The target is a DUF3558 domain-containing protein from Streptosporangiales, possibly a single domain of it: MRTPLLPVLLTAVLLATSACSSSPPPDNRPLGDVTAKPQECGLISRDAIARAIGLDDFLATGSRPGERFDRCIVRKLQSDEIGAELSITFDNPSSLSLDELEGTKQHDRGVDLPADLGPGFTAQFEGKDGLRTYAYAWTPDTRRRLSIWITPGAPGRDHRADAIEFVRQLRPILLAPSTK

The starting design is a 67-residue minibinder: QLKPRSPYFMIRFNEAFRDQLASLEDIAKRNSDDEDDEDAGKLSEEETQELYLKFWDWFSSNSDDDQ

Predicted structure:
Amino acid sequence: MRTPLLPVLLTAVLLATSACSSSPPPDNRPLGDVTAKPQECGLISRDAIARAIGLDDFLATGSRPGERFDRCIVRKLQSDEIGAELSITFDNPSSLSLDELEGTKQHDRGVDLPADLGPGFTAQFEGKDGLRTYAYAWTPDTRRRLSIWITPGAPGRDHRADAIEFVRQLRPILLAPSTK
Amino acid sequence: QLKPRSPYFMIRFNEAFRDQLASLEDIAKRNSDDEDDEDAGKLSEEETQELYLKFWDWFSSNSDDDQ
Repeated sequence: MRTPLLPVLLTAVLLATSACSSSPPPDNRPLGDVTAKPQECGLISRDAIARAIGLDDFLATGSRPGERFDRCIVRKLQSDEIGAELSITFDNPSSLSLDELEGTKQHDRGVDLPADLGPGFTAQFEGKDGLRTYAYAWTPDTRRRLSIWITPGAPGRDHRADAIEFVRQLRPILLAPSTK
Repeated sequence: QLKPRSPYFMIRFNEAFRDQLASLEDIAKRNSDDEDDEDAGKLSEEETQELYLKFWDWFSSNSDDDQ
């Protein structure tokens, strides 16, 4: 009586593994050039935003073309939901000291950016509406800071990796060393 | 009543709320009939407090103090 039990056990295992894998399909597409036109807020690629948040329709507010960039806040169209889907902000001067930045990292169990991206970290936690992911990146003198929030982000994407990629591409623009 | 939070939670919350408020006021100003009014789109003190409490509830669930 070995054959009937083996098929049943294998079926049960497969059903259990299927139930455990109810996550959305992976989306591993690169963000592309995050400053490619058409842009929102005078800087940020509309296509990169759409990919990061998983929406083709959205409203971006903040900086205007020709202004110094300080923010791009992306929300769902026609929504009374609280909170933005994506926020990219640049503080110059930053209001946070190094001690506050390192304390925030420690408190939130932050993960340092890759070493070649300079000072900064990412953190991720569950919120009411799903996963919340942010990155802080700053200049060594802490006077300039870039902040990326993805809340919740496109289903199936690695939102920490997306936040890091925004930092990687925006750092040479917004956090470049001072020229003398 | 608002649950007390760490100073590090307050750092994140205050910056996020600043950005949220600025975005909503930008949207309201775009929809205003009076583009010359520098106060067009600004929330009243009551509206700002209402938004703050809603955003606090949204932002704080399962966050900071549950780590």

The site spans the target's strands (including Thr61, Ile73, Arg75, Tyr134, Tyr136 and Trp149), a helical stretch from Glu100 to Asp108, and loops around Ile82 and Lys128. Binder helix 1 lies across the helical stretch and the strands, while helix 2 mainly meets the loops. All structures and effects on binding are computed from predicted models of the interface, not measured.

Trial 1 applies Arg18→Asn + Asp19→Glu + Lys54→Tyr to the starting design and gives a poorer predicted binder. In helix 1, position 18 loses its salt bridge to target Asp91, and position 19 moves from target Ile73 to Thr89. Tyr54 keeps the lysine's contact with target Ile82, but helix 2 loses backbone hydrogen bonds to target Arg132. No single substitution can be blamed.

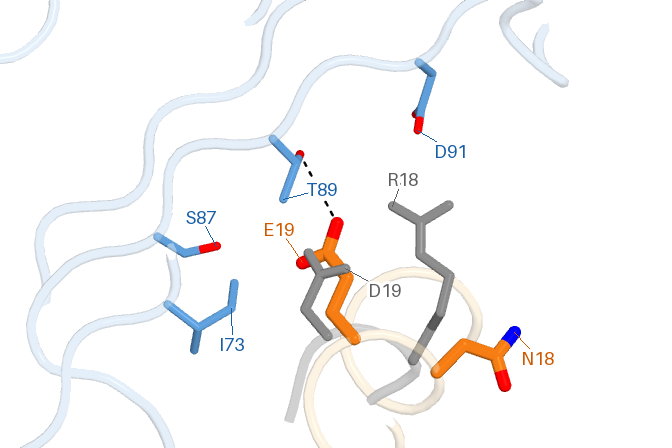
Asp19→Glu and Arg18→Asn, with old side chains in gray, new ones in orange, and target Ile73, Thr89 and Asp91 in blue. These views use one predicted model apiece and draw its polar contacts as dashes; the text counts only contacts that most of the models share.

Trial 2, Ile11→Tyr + Phe13→Ala + Asn62→Asp, is predicted to weaken binding. Tyr11 rests on target Leu96 and Glu100 as isoleucine does, and adds a hydrogen bond to Glu100. Positions 13 and 62 have little or no target contact, so the direct contacts do not explain the decline.

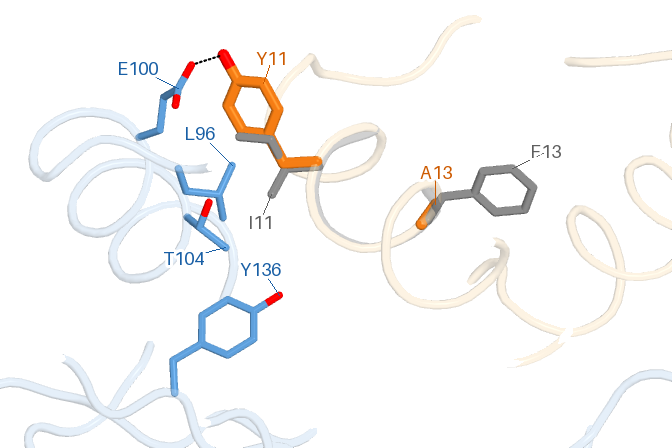
Ile11→Tyr and Phe13→Ala, with target Leu96, Glu100, Thr104 and Tyr136.

In trial 3, Arg12→Val + Arg18→Gln + Leu24→Ser, the modelled interaction gets much weaker. The binder can no longer be placed reliably. Arg12 originally pairs with target Asp108 and lies against target Phe125, Tyr134 and Trp149. Valine has neither that charge nor that reach, a plausible cause, although the other substitutions may contribute.

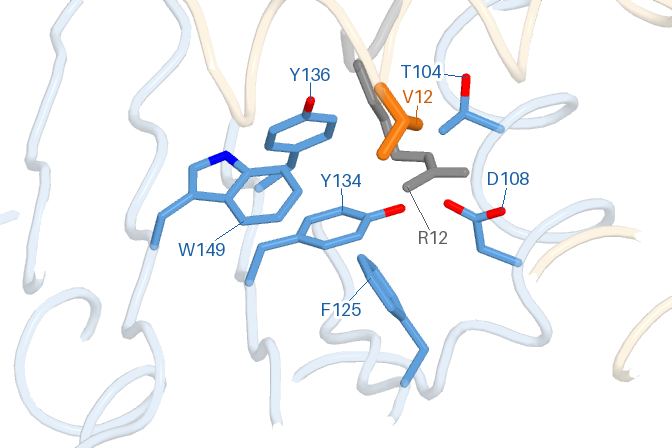
Arg12→Val, with target Asp108, Phe125, Tyr134 and Trp149.

Trial 4, Asp19→Asn + Phe59→Tyr, is predicted to be roughly neutral and is not kept. Asn19 preserves the contact with target Ile73. In helix 2, position 59 leaves target Trp149 and leans on Arg132 instead of hydrogen-bonding to it, a rearrangement that appears to be tolerated.

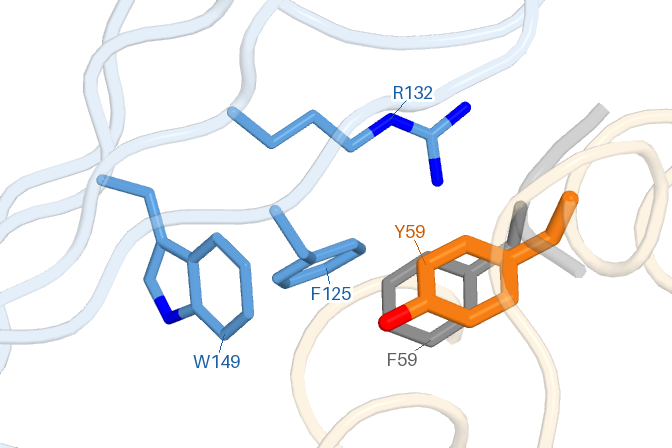
Phe59→Tyr, with target Phe125, Arg132 and Trp149.

The trial 5 variant, Tyr8→Lys + Leu24→Tyr + Leu51→Ala, is expected to be a far weaker binder. No dependable complex emerges, so only the old contacts are known: Tyr8 against target Gly103, Thr104 and His107, and Leu51 against target Ile82. A new charge at 8, added bulk at 24 or lost packing at 51 could each be responsible.

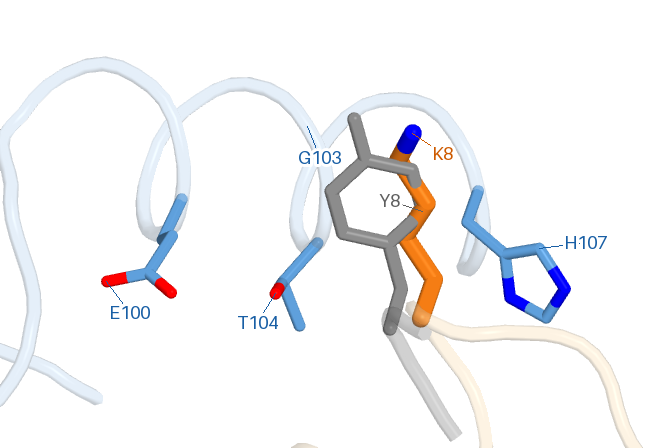
Tyr8→Lys, with target Gly103, Thr104 and His107.

Trial 6, Gln20→Tyr + Ser23→Asp + Asn62→Asp, is predicted to be deleterious. Position 20 trades a hydrogen bond to target Arg75 for contact with target Ile82. Asp23 keeps serine's contacts with target Thr61 and Ile73 and pairs with Arg75, while binder Asp19 comes away from Ile73. The new salt bridge apparently does not offset the other changes.

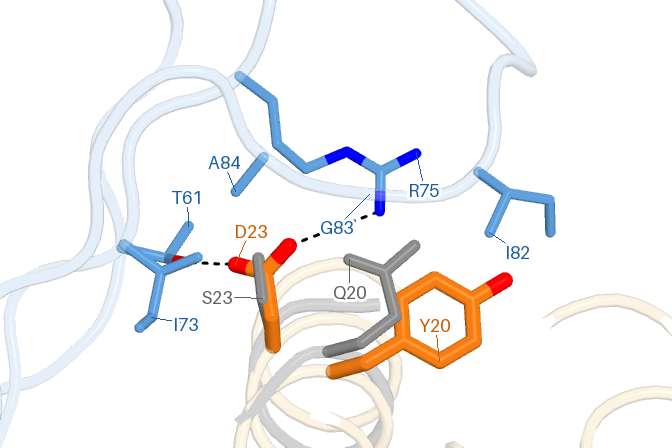
Ser23→Asp and Gln20→Tyr, with target Thr61, Ile73, Arg75 and Ile82.

Trial 7 introduces Ser6→Leu + Trp58→His + Ser61→Trp, and the result is a poorer predicted binder. Leu6 lacks the serine's hydrogen bond to target His107. The smaller His58 still bonds to target Asp129 but gives up the tryptophan's packing against target Ile82, Gly83, Arg132 and Thr151. Both His58 and Trp61 settle against target Lys128, perhaps a poor exchange for that broad coverage.

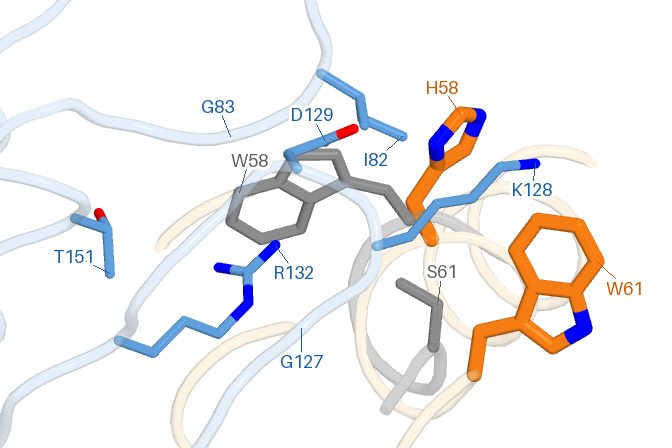
Trp58→His and Ser61→Trp, with target Ile82, Lys128, Asp129 and Arg132.

Trial 8, Ile11→Ala + Arg18→Tyr, is predicted to weaken binding greatly. The binder's position becomes uncertain. Alanine would remove most of the nonpolar surface that Ile11 presents to target Leu96 and Glu100, but this cannot be separated from placing an aromatic ring at 18, where arginine pairs with target Asp91.

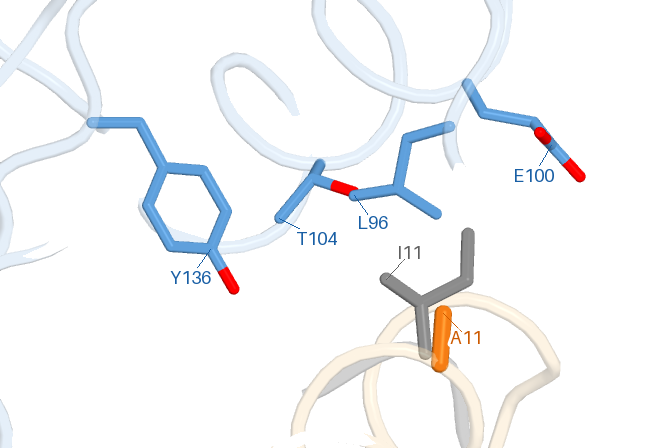
Ile11→Ala, with target Leu96, Glu100, Thr104 and Tyr136.

Trial 9 introduces Tyr8→Ala + Asp19→Asn + Asp64→Pro, and the result is a better predicted binder. Ala8 still touches target Thr104 and His107, Asn19 stays on target Ile73, and Pro64, in the loop after helix 2, newly reaches target Phe125. Binder Glu15 gains hydrogen bonds to target Ser147 and Trp149, suggesting that a smaller residue at 8 may let helix 1 seat better, though no substitution is isolated. All three enter the working design.

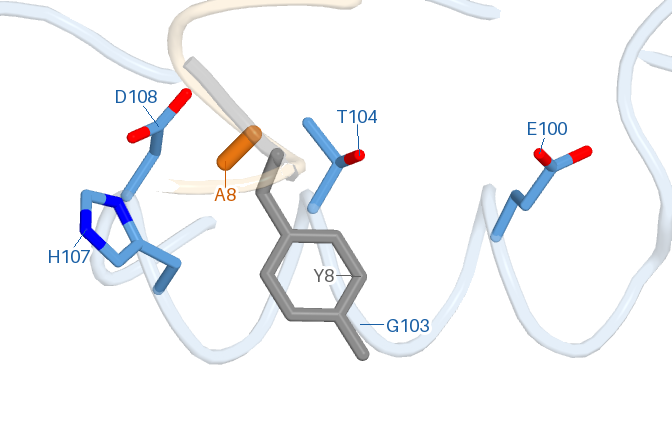
Tyr8→Ala, with target Gly103, Thr104, His107 and Asp108.

With Ala8→Asn + Arg12→Asn + Leu24→Lys in trial 10, the modelled interaction gets weaker. Asn12 hydrogen-bonds to target Asp108, Tyr134 and Tyr136 but loses arginine's salt bridge and its contact with target Phe125. Asn8 adds contact with target Gly103, Lys24 makes no lasting contact, and binder Glu15 loses its hold on Tyr136. A short, neutral side chain seems an incomplete replacement for Arg12.

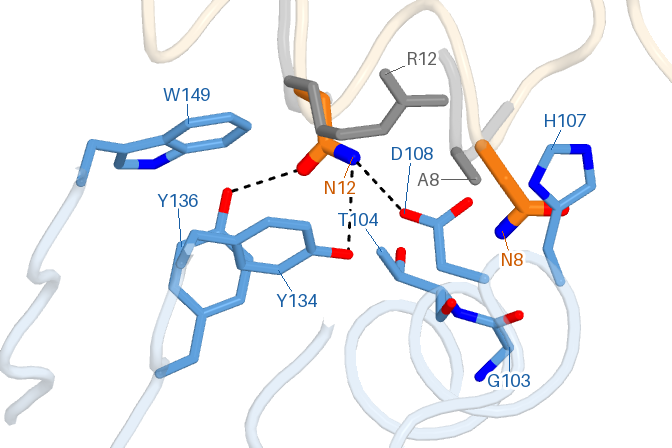
Arg12→Asn and Ala8→Asn, with target His107, Asp108, Tyr134 and Tyr136.

Trial 11, Arg18→Glu + Gln20→Glu, is predicted to strengthen binding. Glu20 keeps a hydrogen bond to the backbone of target Gly83 and forms a salt bridge with target Arg75. Glu18 only grazes target Arg71; the pairing with target Asp91 is gone, but so is a positive charge close to target Arg145. Acidic side chains plausibly suit these arginine-rich strands. Both substitutions join the working design.

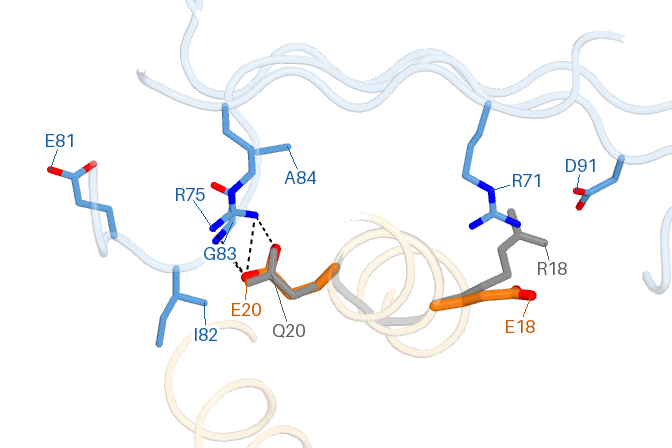
Gln20→Glu and Arg18→Glu, with target Arg71, Arg75, Gly83 and Asp91.

Trial 12, Lys29→Arg + Asp57→Lys + Ser61→Asp, leaves the modelled interaction about the same and is not carried forward. Positions 29 and 57 have no stable target contact before or after. Position 61 bonds to target Lys128 backbone to backbone, which may be why either side chain serves.

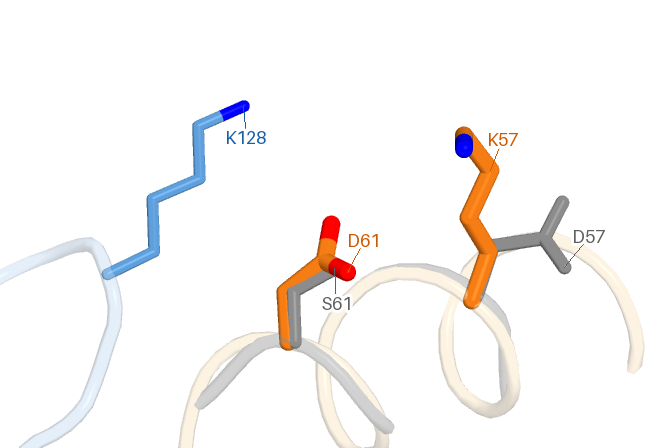
Ser61→Asp and Asp57→Lys, with target Lys128.

In trial 13, Lys29→Arg + Asp34→Lys is predicted to be essentially neutral. Neither the helix 1 position nor the loop position engages the target steadily in either form, which probably explains why even a charge reversal matters little. The working design is unchanged.

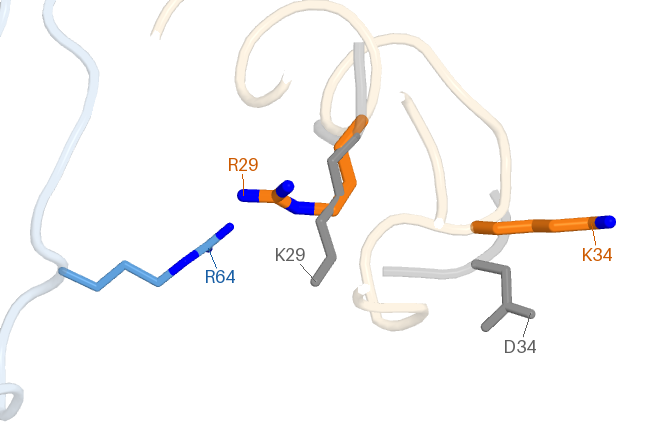
Lys29→Arg and Asp34→Lys, with target Arg64.

The trial 14 variant, Leu24→Phe + Lys54→Arg + Ser63→Gly, is expected to be a weaker binder. Phe24 and Arg54 turn glancing contacts into firmer ones around target Arg75 and Ile82. However, Gly63 largely releases target Phe125, as does binder Arg12, and binder Glu15 loses its hydrogen bond to target Trp149. The losses among the target's aromatic residues appear to outweigh the gains.

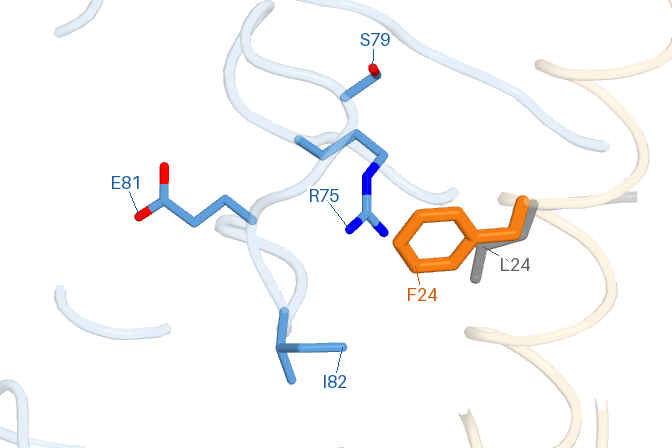
Leu24→Phe, with target Arg75, Ser79, Glu81 and Ile82.

Trial 15, Arg12→Gln + Glu18→Arg + Glu20→Asp, is predicted to be deleterious. Gln12 offers target Asp108 a hydrogen bond in place of a salt bridge and misses target Phe125, echoing Asn12. The shorter Asp20 holds target Arg75 but not Gly83. Arg18 recovers its pairing with target Asp91, which does not rescue the combination.

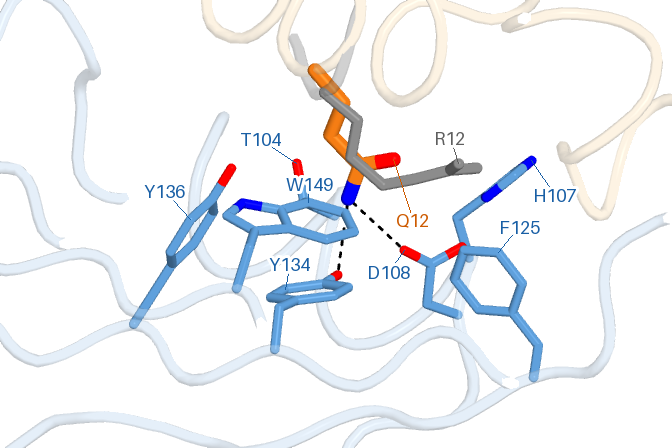
Arg12→Gln, with target Asp108, Phe125, Tyr134 and Trp149.

Trial 16, Glu15→Trp + Glu20→Tyr + Asn62→Glu, gives a poorer predicted binder. Trp15 spreads over the strands and bonds to target Thr89, but forfeits glutamate's polar links to target Tyr136, Arg145, Ser147 and Trp149. Tyr20 lies against target Arg75 without a salt bridge, and position 62 leaves target Lys128 and Asp129 to pair with Arg132. Aromatic bulk seems not to replace matched polar groups here.

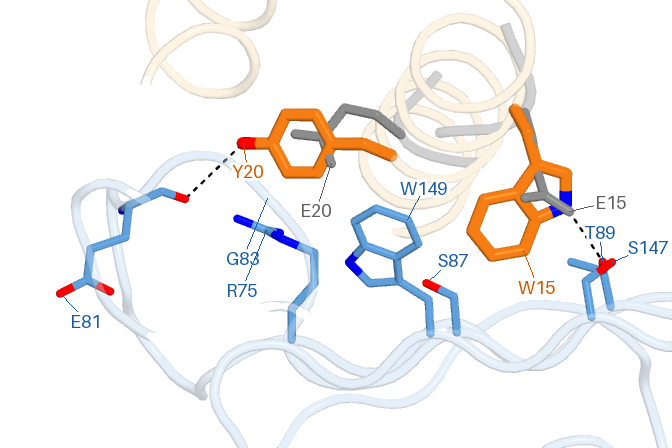
Glu15→Trp and Glu20→Tyr, with target Arg75, Thr89, Ser147 and Trp149.

The best design is that of trial 11, a far better predicted binder than the start, with a confidently modelled interface. It carries Tyr8→Ala + Arg18→Glu + Asp19→Asn + Gln20→Glu + Asp64→Pro: QLKPRSPAFMIRFNEAFENELASLEDIAKRNSDDEDDEDAGKLSEEETQELYLKFWDWFSSNSPDDQ

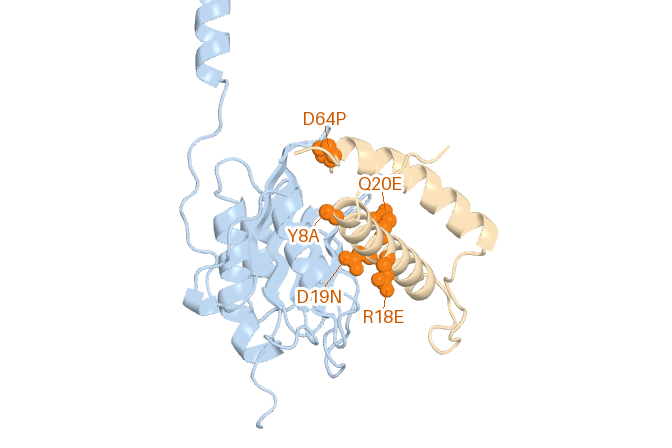
The final complex, with the target in pale blue, the binder in pale orange and side chains that differ from the start as orange spheres.

Since every trial combines substitutions, the preferences at single positions are inferences. The predictions favor a helix 1 anchored by Arg12, long and positive enough to pair with target Asp108 among aromatic rings, and by Glu15, whose carboxylate meets target Arg145 and nearby hydrogen-bond donors. They also favor a small residue at 8, a medium aliphatic one at 11, and glutamates at 18 and 20, the latter facing target Arg75. Asn19 and Ser23 supply compact polar groups along the strands.

On helix 2 and the tail, the favored arrangement has aromatic Phe55 and Trp58 against target Ile82, Asn62 bonding to the target's Lys128–Asp129 loop, and Ser63 and Pro64 against target Phe125. Binder positions 29, 34, 57 and 61 appear tolerant of the polar exchanges tried. The predictions disfavor combinations that shorten Ile11, Arg12 or Trp58, put aromatic rings at 15, 20 or 24, or gain new contacts at the expense of those made by Arg12 and Glu15.